Side-chain replacements in a nanobody directed at a Xanthomonas immunity protein

The starting design is a 122-residue nanobody whose three binding loops lie across the strands and neighbouring acidic loops of its target, an Immunity protein 35 domain-containing protein from Xanthomonas. Every structure and binding effect described here is predicted by computation, not measured.

Target sequence: MDDILKSLRADVDNQESDDGYFSLGFLIDQERAGLPYNIGLCRDEIEDPGCLYIEADDQIHGFATRRARYAFNGNVLAIELLDDHVFHWTGSKVVKIIVPEGQAQQVAACVASMFSGIGG

Starting nanobody sequence: EVQLVESGGRLVRTGGSLRLSCAASGRTRSIYKMGWFRQAPGKEREVVAAIKRILGITWHADFVKGRFTISRDNAKNTVYLQMNSLKPEDTAVYYCAAPRPGSSNLENADYWGQGTQVTVSS

Predicted starting complex, target first:
Amino acid sequence: MDDILKSLRADVDNQESDDGYFSLGFLIDQERAGLPYNIGLCRDEIEDPGCLYIEADDQIHGFATRRARYAFNGNVLAIELLDDHVFHWTGSKVVKIIVPEGQAQQVAACVASMFSGIGG
Amino acid sequence: EVQLVESGGRLVRTGGSLRLSCAASGRTRSIYKMGWFRQAPGKEREVVAAIKRILGITWHADFVKGRFTISRDNAKNTVYLQMNSLKPEDTAVYYCAAPRPGSSNLENADYWGQGTQVTVSS
């Protein structure tokens, strides 16, 4: 199988205040060489509507996208970029992240909101 | 909108320690990361340290590694810069800054404090 990343811990900040802000952070298990150490996503519908920001490791790998989609099956989150961007460590438009089982529901709720209106 | 206010800058002796604070107010949940910059007279502004809100990931410039530590208190919406083993070359105005969530680039951050002066004497 291709690059499936295991997340040791997810931090979730979801829209409970109705302020249009969502963020996710995944700390990535370094099972092998060449993996990012962390992956962060955030979206702020008030400050930058329709924009999803993704950053792996360092700001030099960060980018904003208006076209991406996700799938969440069990505890595996797949993210697909639908624009010109790629994930820097593979050059691929797809990443799969194994979310900690105890955090799957929180992550699922957050990505549903975070990706609203930007999927293809 | 976010407001950033630095505090804690003062005159200290070489080898001394100082802690700077950056209090954030307003829509603070939207701050993905915050950073400390400094600018000495006649020099370009340079990034000193940064911290991501999520996961607490930190970064420090090589010229301060082992001497400076960035940290954060989420409950107070405050970021700190602990400065140890201070040298005269650390004399500068220190700024905290934050980009908007659509941007990661601290060098072009949208929100800046007014700065706090740190002076390190011989």

Numbering is sequential along each chain and follows no antibody scheme. In CDR1, Arg27, Arg29 and Lys33 form salt bridges with target carboxylates, and Tyr32 rests on target Cys42 and Tyr53. In CDR2, Lys52 pairs with target Glu55, while Ile54, Leu55 and Ile57 cover the strands. CDR3 reaches target Asp44, Glu47, Tyr53 and Gln59. All replacements are in the nanobody, and each mutant is made from the best design so far.

Judged against the starting design, the Ser30Leu/Ile54His mutant has a looser predicted hold on the target. Position 30 exchanges contact with target Tyr21 for Glu47, a charged partner less suited to leucine. His54 keeps the isoleucine's contacts with target Ser23 and Gly25, adds Asp11 and Leu24, and hydrogen-bonds to Ser23. Added contacts therefore need not mean a better design.

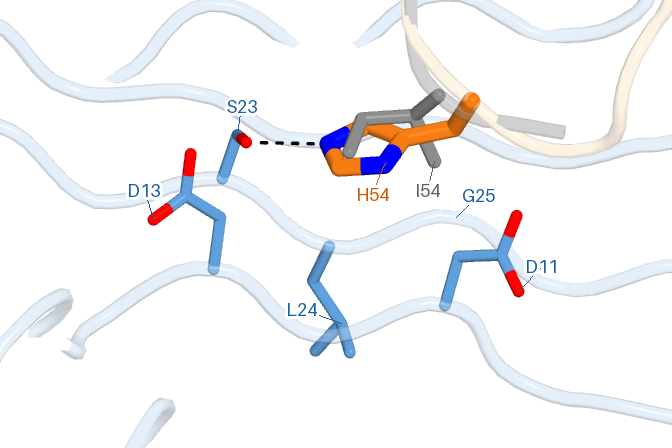
Ile54His beside target Asp11, Asp13, Ser23, Leu24 and Gly25, with the old side chain gray, the new one orange and target residues blue. Only one of the repeated predictions is pictured each time, with dashes for its possible hydrogen bonds; a bond that most other predictions lack is treated as absent in the text.

With Arg27Lys and Arg100Tyr, the resulting nanobody is a looser predicted binder. The arginines' respective salt bridges to target Asp44 and Glu47 disappear, leaving Lys27 against Glu47 and the Tyr100 backbone bonded to target Gln59. The nanobody shifts, and its Arg29 and Lys33 also lose salt bridges.

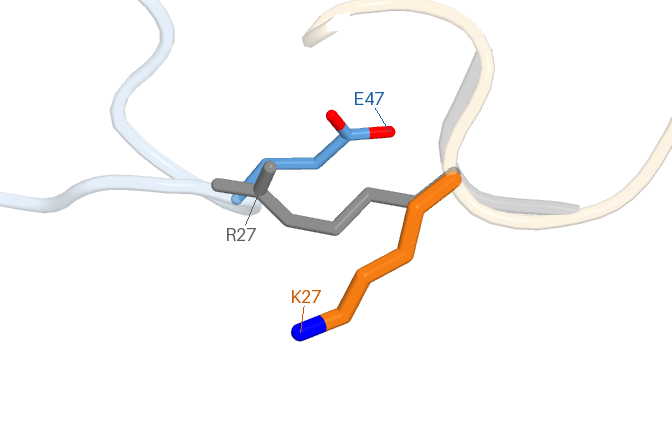
Arg27Lys near target Glu47, with the old binder superposed on the new pose.

Lys33Arg with Arg100Gly produces predicted binding equivalent to that of the best design so far. Arg33 preserves the bridge to target Glu55 and also meets Gln59, whereas Gly100 gives up the bridge to target Glu47. New CDR1 contacts with target Asp44 and Glu47 may offset that loss. The pair is not carried forward.

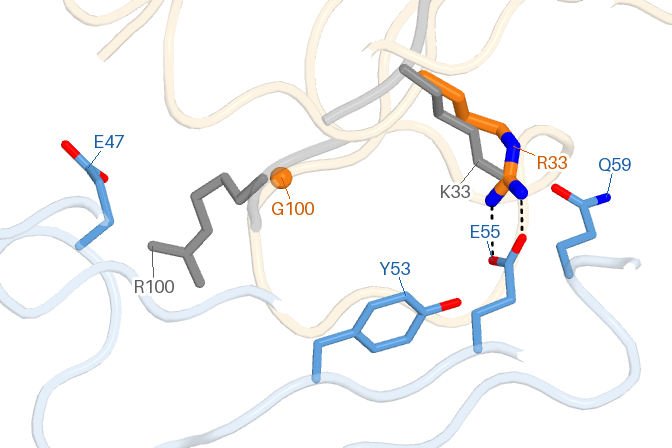
Lys33Arg and Arg100Gly with target Glu47, Tyr53, Glu55 and Gln59.

The Ile57Thr/Arg100Asp mutant is classed as strongly reducing predicted affinity. Previously, Ile57 lay against target Asn38 and Arg100 paired with target Glu47. The mutant cannot be placed reliably, but an aspartate facing this acidic loop would plausibly be repelled.

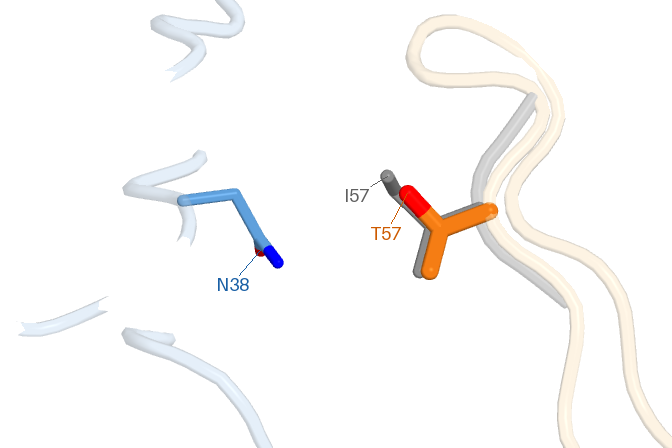
Ile57Thr near target Asn38, with the mutant superposed on the earlier pose.

Against the best design so far, the modelled hold of Leu55Tyr/Glu107Tyr is far looser. Leu55 had fitted against target Asp11, Gly25, Phe26 and Leu27, while Glu107 had no lasting contact. Tyrosine may be too bulky for the leucine's site, although the mutant's position is uncertain.

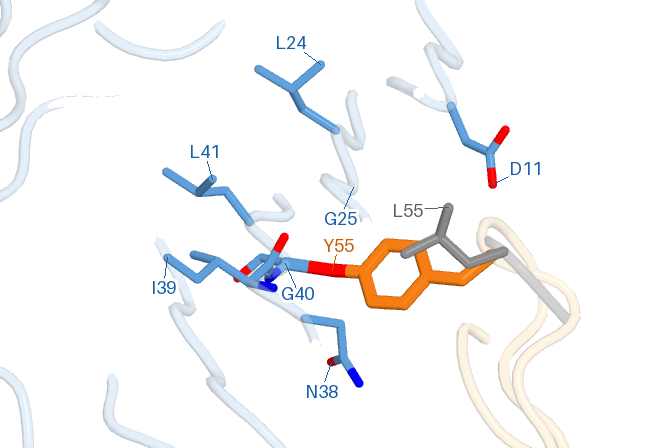
Leu55Tyr with target Asp11, Leu24, Gly25, Asn38, Ile39, Gly40 and Leu41.

When Lys33Leu and Ser104Thr are evaluated, the result is a weaker predicted binder. Leucine cannot reproduce the lysine's salt bridge to target Glu55, and threonine adds a methyl group where serine met target Tyr53 and Gln59. Either could matter, and no dependable binding geometry emerges.

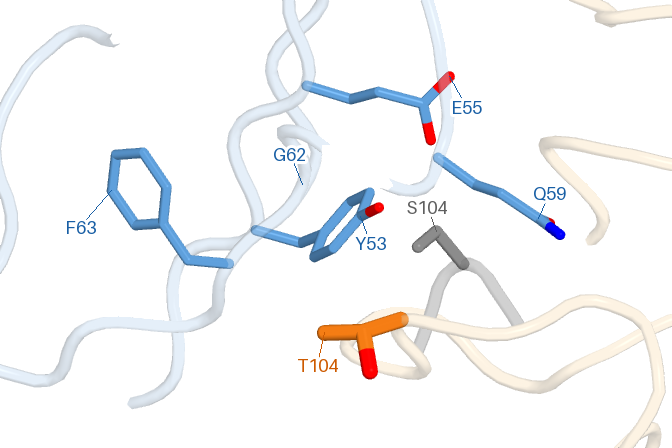
Ser104Thr, superposed on the earlier pose, with target Tyr53, Glu55, Gln59, Gly62 and Phe63.

Arg100Gly with Gly102Ser produces looser computed binding. The bridge to target Glu47 is lost, and Ser102 finds no stable partner where glycine had grazed the target. Despite new contacts from nanobody Ser30 and Arg53, Arg27 loses its hydrogen bond to target Asp19 and Lys33 its bridge to target Glu55. Since Arg100Gly was tolerated alongside Lys33Arg, the accompanying replacement appears to matter.

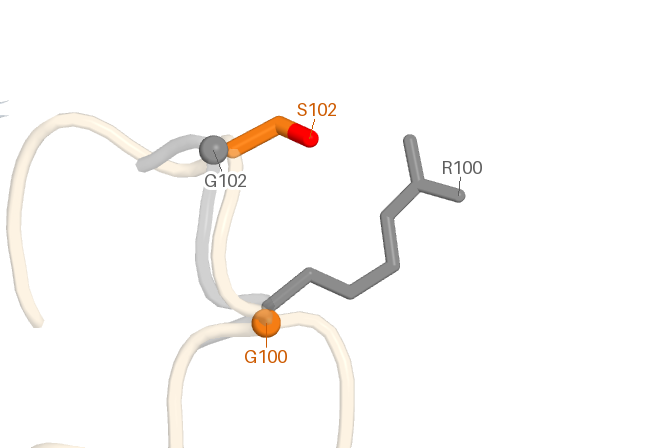
Gly102Ser and Arg100Gly, with the old binder superposed on the new pose and no target residue near enough to draw.

Ile57Pro/Ser103Gly is predicted to be affinity-reducing. The original residues touched target Asn38 and, faintly, Tyr53, respectively. Proline restricts the backbone and glycine frees it, so loop shape may suffer, but there is no trustworthy model of the new contacts.

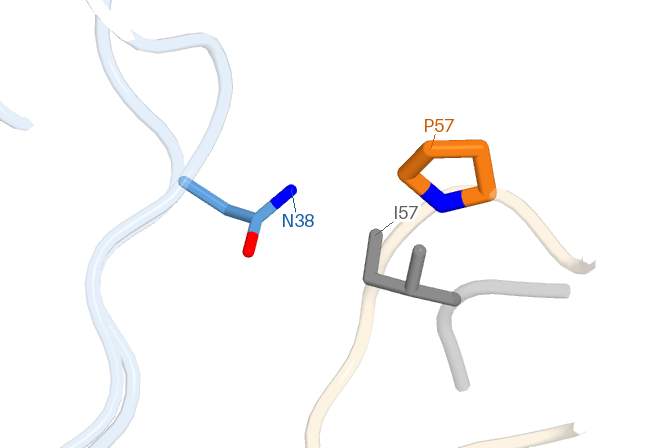
Ile57Pro near target Asn38, superposed on the earlier pose.

The predicted hold of Ser104Pro/Asn105Asp is neither firmer nor looser than that of the best design so far. Pro104 loses the serine's hydrogen bond to the target Gln59 backbone and only brushes Tyr53 and Gln59, while position 105 remains marginal. That bond seems dispensable here, but the pair is not adopted.

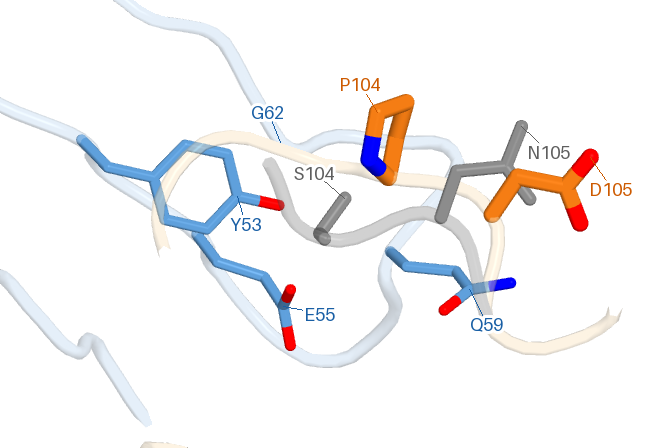
Ser104Pro and Asn105Asp with target Tyr53, Glu55, Gln59 and Gly62.

With Lys52Arg and Asn105Tyr, the nanobody is expected to bind about as tightly as before. Arg52 retains the interactions with target Asn38 and Glu55 but drops a hydrogen bond to the Asp57 backbone. Tyr105 lies against target Gln59 and Ile60, where asparagine made little contact, perhaps compensating. Neither replacement is kept.

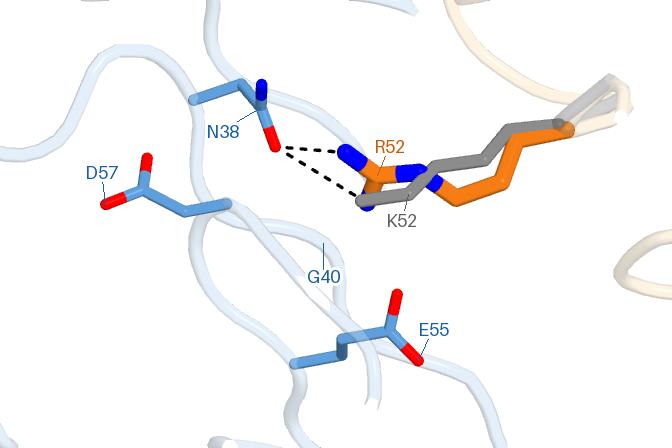
Lys52Arg with target Asn38, Gly40, Glu55 and Asp57.

Arg27Thr with Leu55Gly produces much looser predicted binding, and the complex cannot be modelled with confidence. Threonine lacks the charge that paired with target Asp44, and glycine has no side chain to cover target Gly25, Phe26 and Leu27. Two anchors are probably lost together.

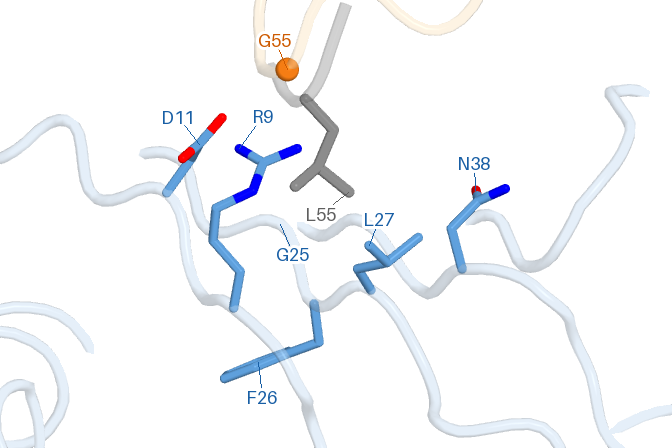
Leu55Gly, superposed on the earlier pose, with target Arg9, Asp11, Gly25, Phe26, Leu27 and Asn38.

The Arg27Lys/Arg29Lys mutant is classed as lowering computed affinity. Although charge is conserved, position 27 loses its bridge to target Asp44, and position 29 its bridges to target Asp13 and Asp19. The lysines settle against target Glu47, Asp18 and Tyr21 without forming ion pairs. Arginine's longer reach and broad guanidinium group appear to suit this region.

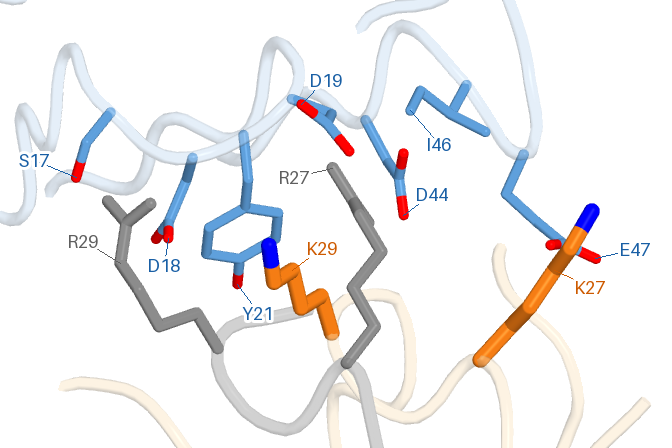
Arg29Lys and Arg27Lys with target Ser17, Asp18, Asp19, Tyr21, Asp44, Ile46 and Glu47.

Relative to the best design so far, Arg27Lys/Gly102His has a looser modelled hold. His102 gains a hydrogen bond to target Asp48, but Lys27 merely skims target Ile46 and Glu47, without the arginine's links to Asp19 and Asp44. Each mutant containing Arg27Lys has fared worse, which implicates it without isolating it.

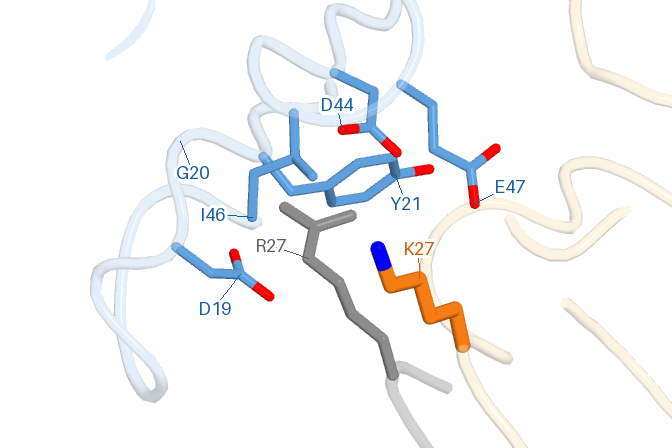
Arg27Lys with target Asp19, Gly20, Tyr21, Asp44, Ile46 and Glu47.

With Lys33Arg and Pro101Ile, the result is a tighter predicted binder. Arg33 maintains the bridge to target Glu55. Whereas proline touched only target Asp44, Ile101 also reaches Tyr21 and Cys42, and this added nonpolar packing may contribute. The mutant becomes the best design so far, and both replacements are carried forward.

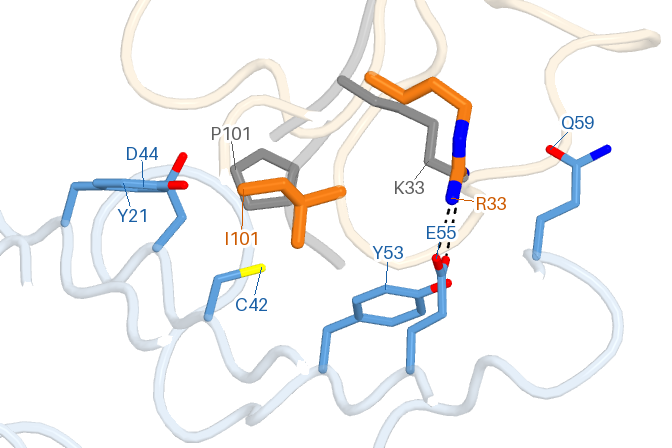
Pro101Ile and Lys33Arg with target Tyr21, Cys42, Asp44, Tyr53, Glu55 and Gln59.

Tyr32Phe with Ile101Pro, compared with this new design, produces looser predicted binding. Phe32 keeps the tyrosine's contacts with target Cys42, Tyr53 and Glu55, while the restored proline makes no persistent contact. This supports a role for Ile101, though the missing hydroxyl at position 32 could also count. Tyr32 and Ile101 are retained.

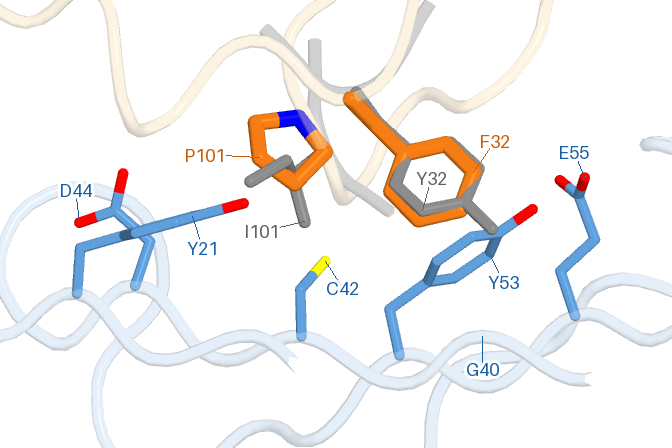
Tyr32Phe and Ile101Pro with target Tyr21, Gly40, Cys42, Asp44, Tyr53 and Glu55.

Gly102Pro/Leu106Ile is predicted to be strongly affinity-enhancing. Glycine had scarcely reached target Tyr53, whereas Pro102 sits against target Cys42, Asp44 and Tyr53 and may also stiffen CDR3. Ile106 preserves the leucine's backbone hydrogen bond to target Gln59. Nearby, Arg33 gains a hydrogen bond to target Tyr53, and Ile101 leaves target Tyr21 and Cys42 for Glu47 and Asp48. The contacts point to the proline, but neither replacement is tested alone. Both are kept.

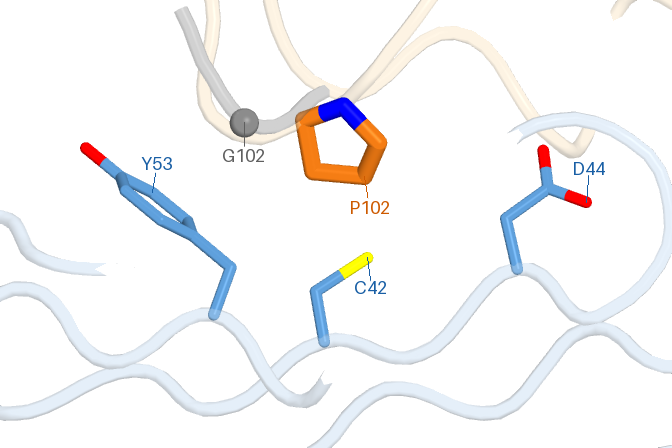
Gly102Pro with target Cys42, Asp44 and Tyr53.

The best design overall carries Lys33Arg, Pro101Ile, Gly102Pro and Leu106Ile. Its interface is modelled with confidence, and it is predicted to bind far better than the starting design.

Final nanobody sequence: EVQLVESGGRLVRTGGSLRLSCAASGRTRSIYRMGWFRQAPGKEREVVAAIKRILGITWHADFVKGRFTISRDNAKNTVYLQMNSLKPEDTAVYYCAAPRIPSSNIENADYWGQGTQVTVSS

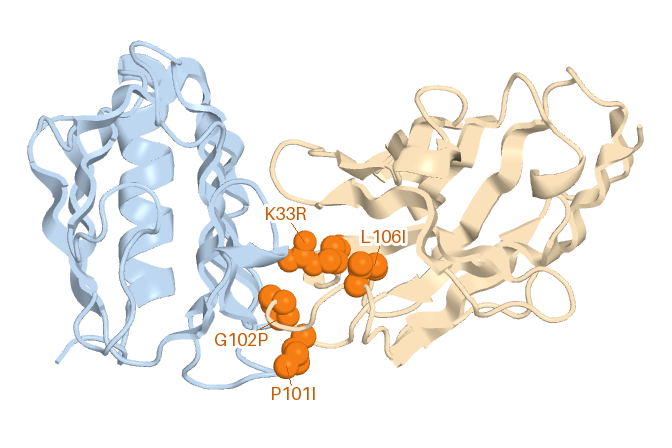
The final complex, with the target pale blue, the nanobody pale orange and side chains that differ from the start as orange spheres.

For this target, the predictions favor positive side chains facing the carboxylates and compact nonpolar ones on the strands. On the nanobody, that means arginine at 27 and 29 for target Asp44, Asp13 and Asp19, and lysine or arginine at 33 and 52 for target Glu55. Arg100 suits target Glu47, although its loss can be tolerated. Packing is carried by Tyr32, the aliphatic Ile54, Leu55 and Ile57, and Ile101 with Pro102, while positions 104 and 105 accept some variation.

Because all replacements come in pairs, individual liabilities are inferred. The predictions argue against shortening the arginines at 27 and 29, removing the charge at 33, placing an acid at 100, exchanging the CDR2 aliphatic residues for polar, aromatic or backbone-altering ones, and putting serine or histidine at 102.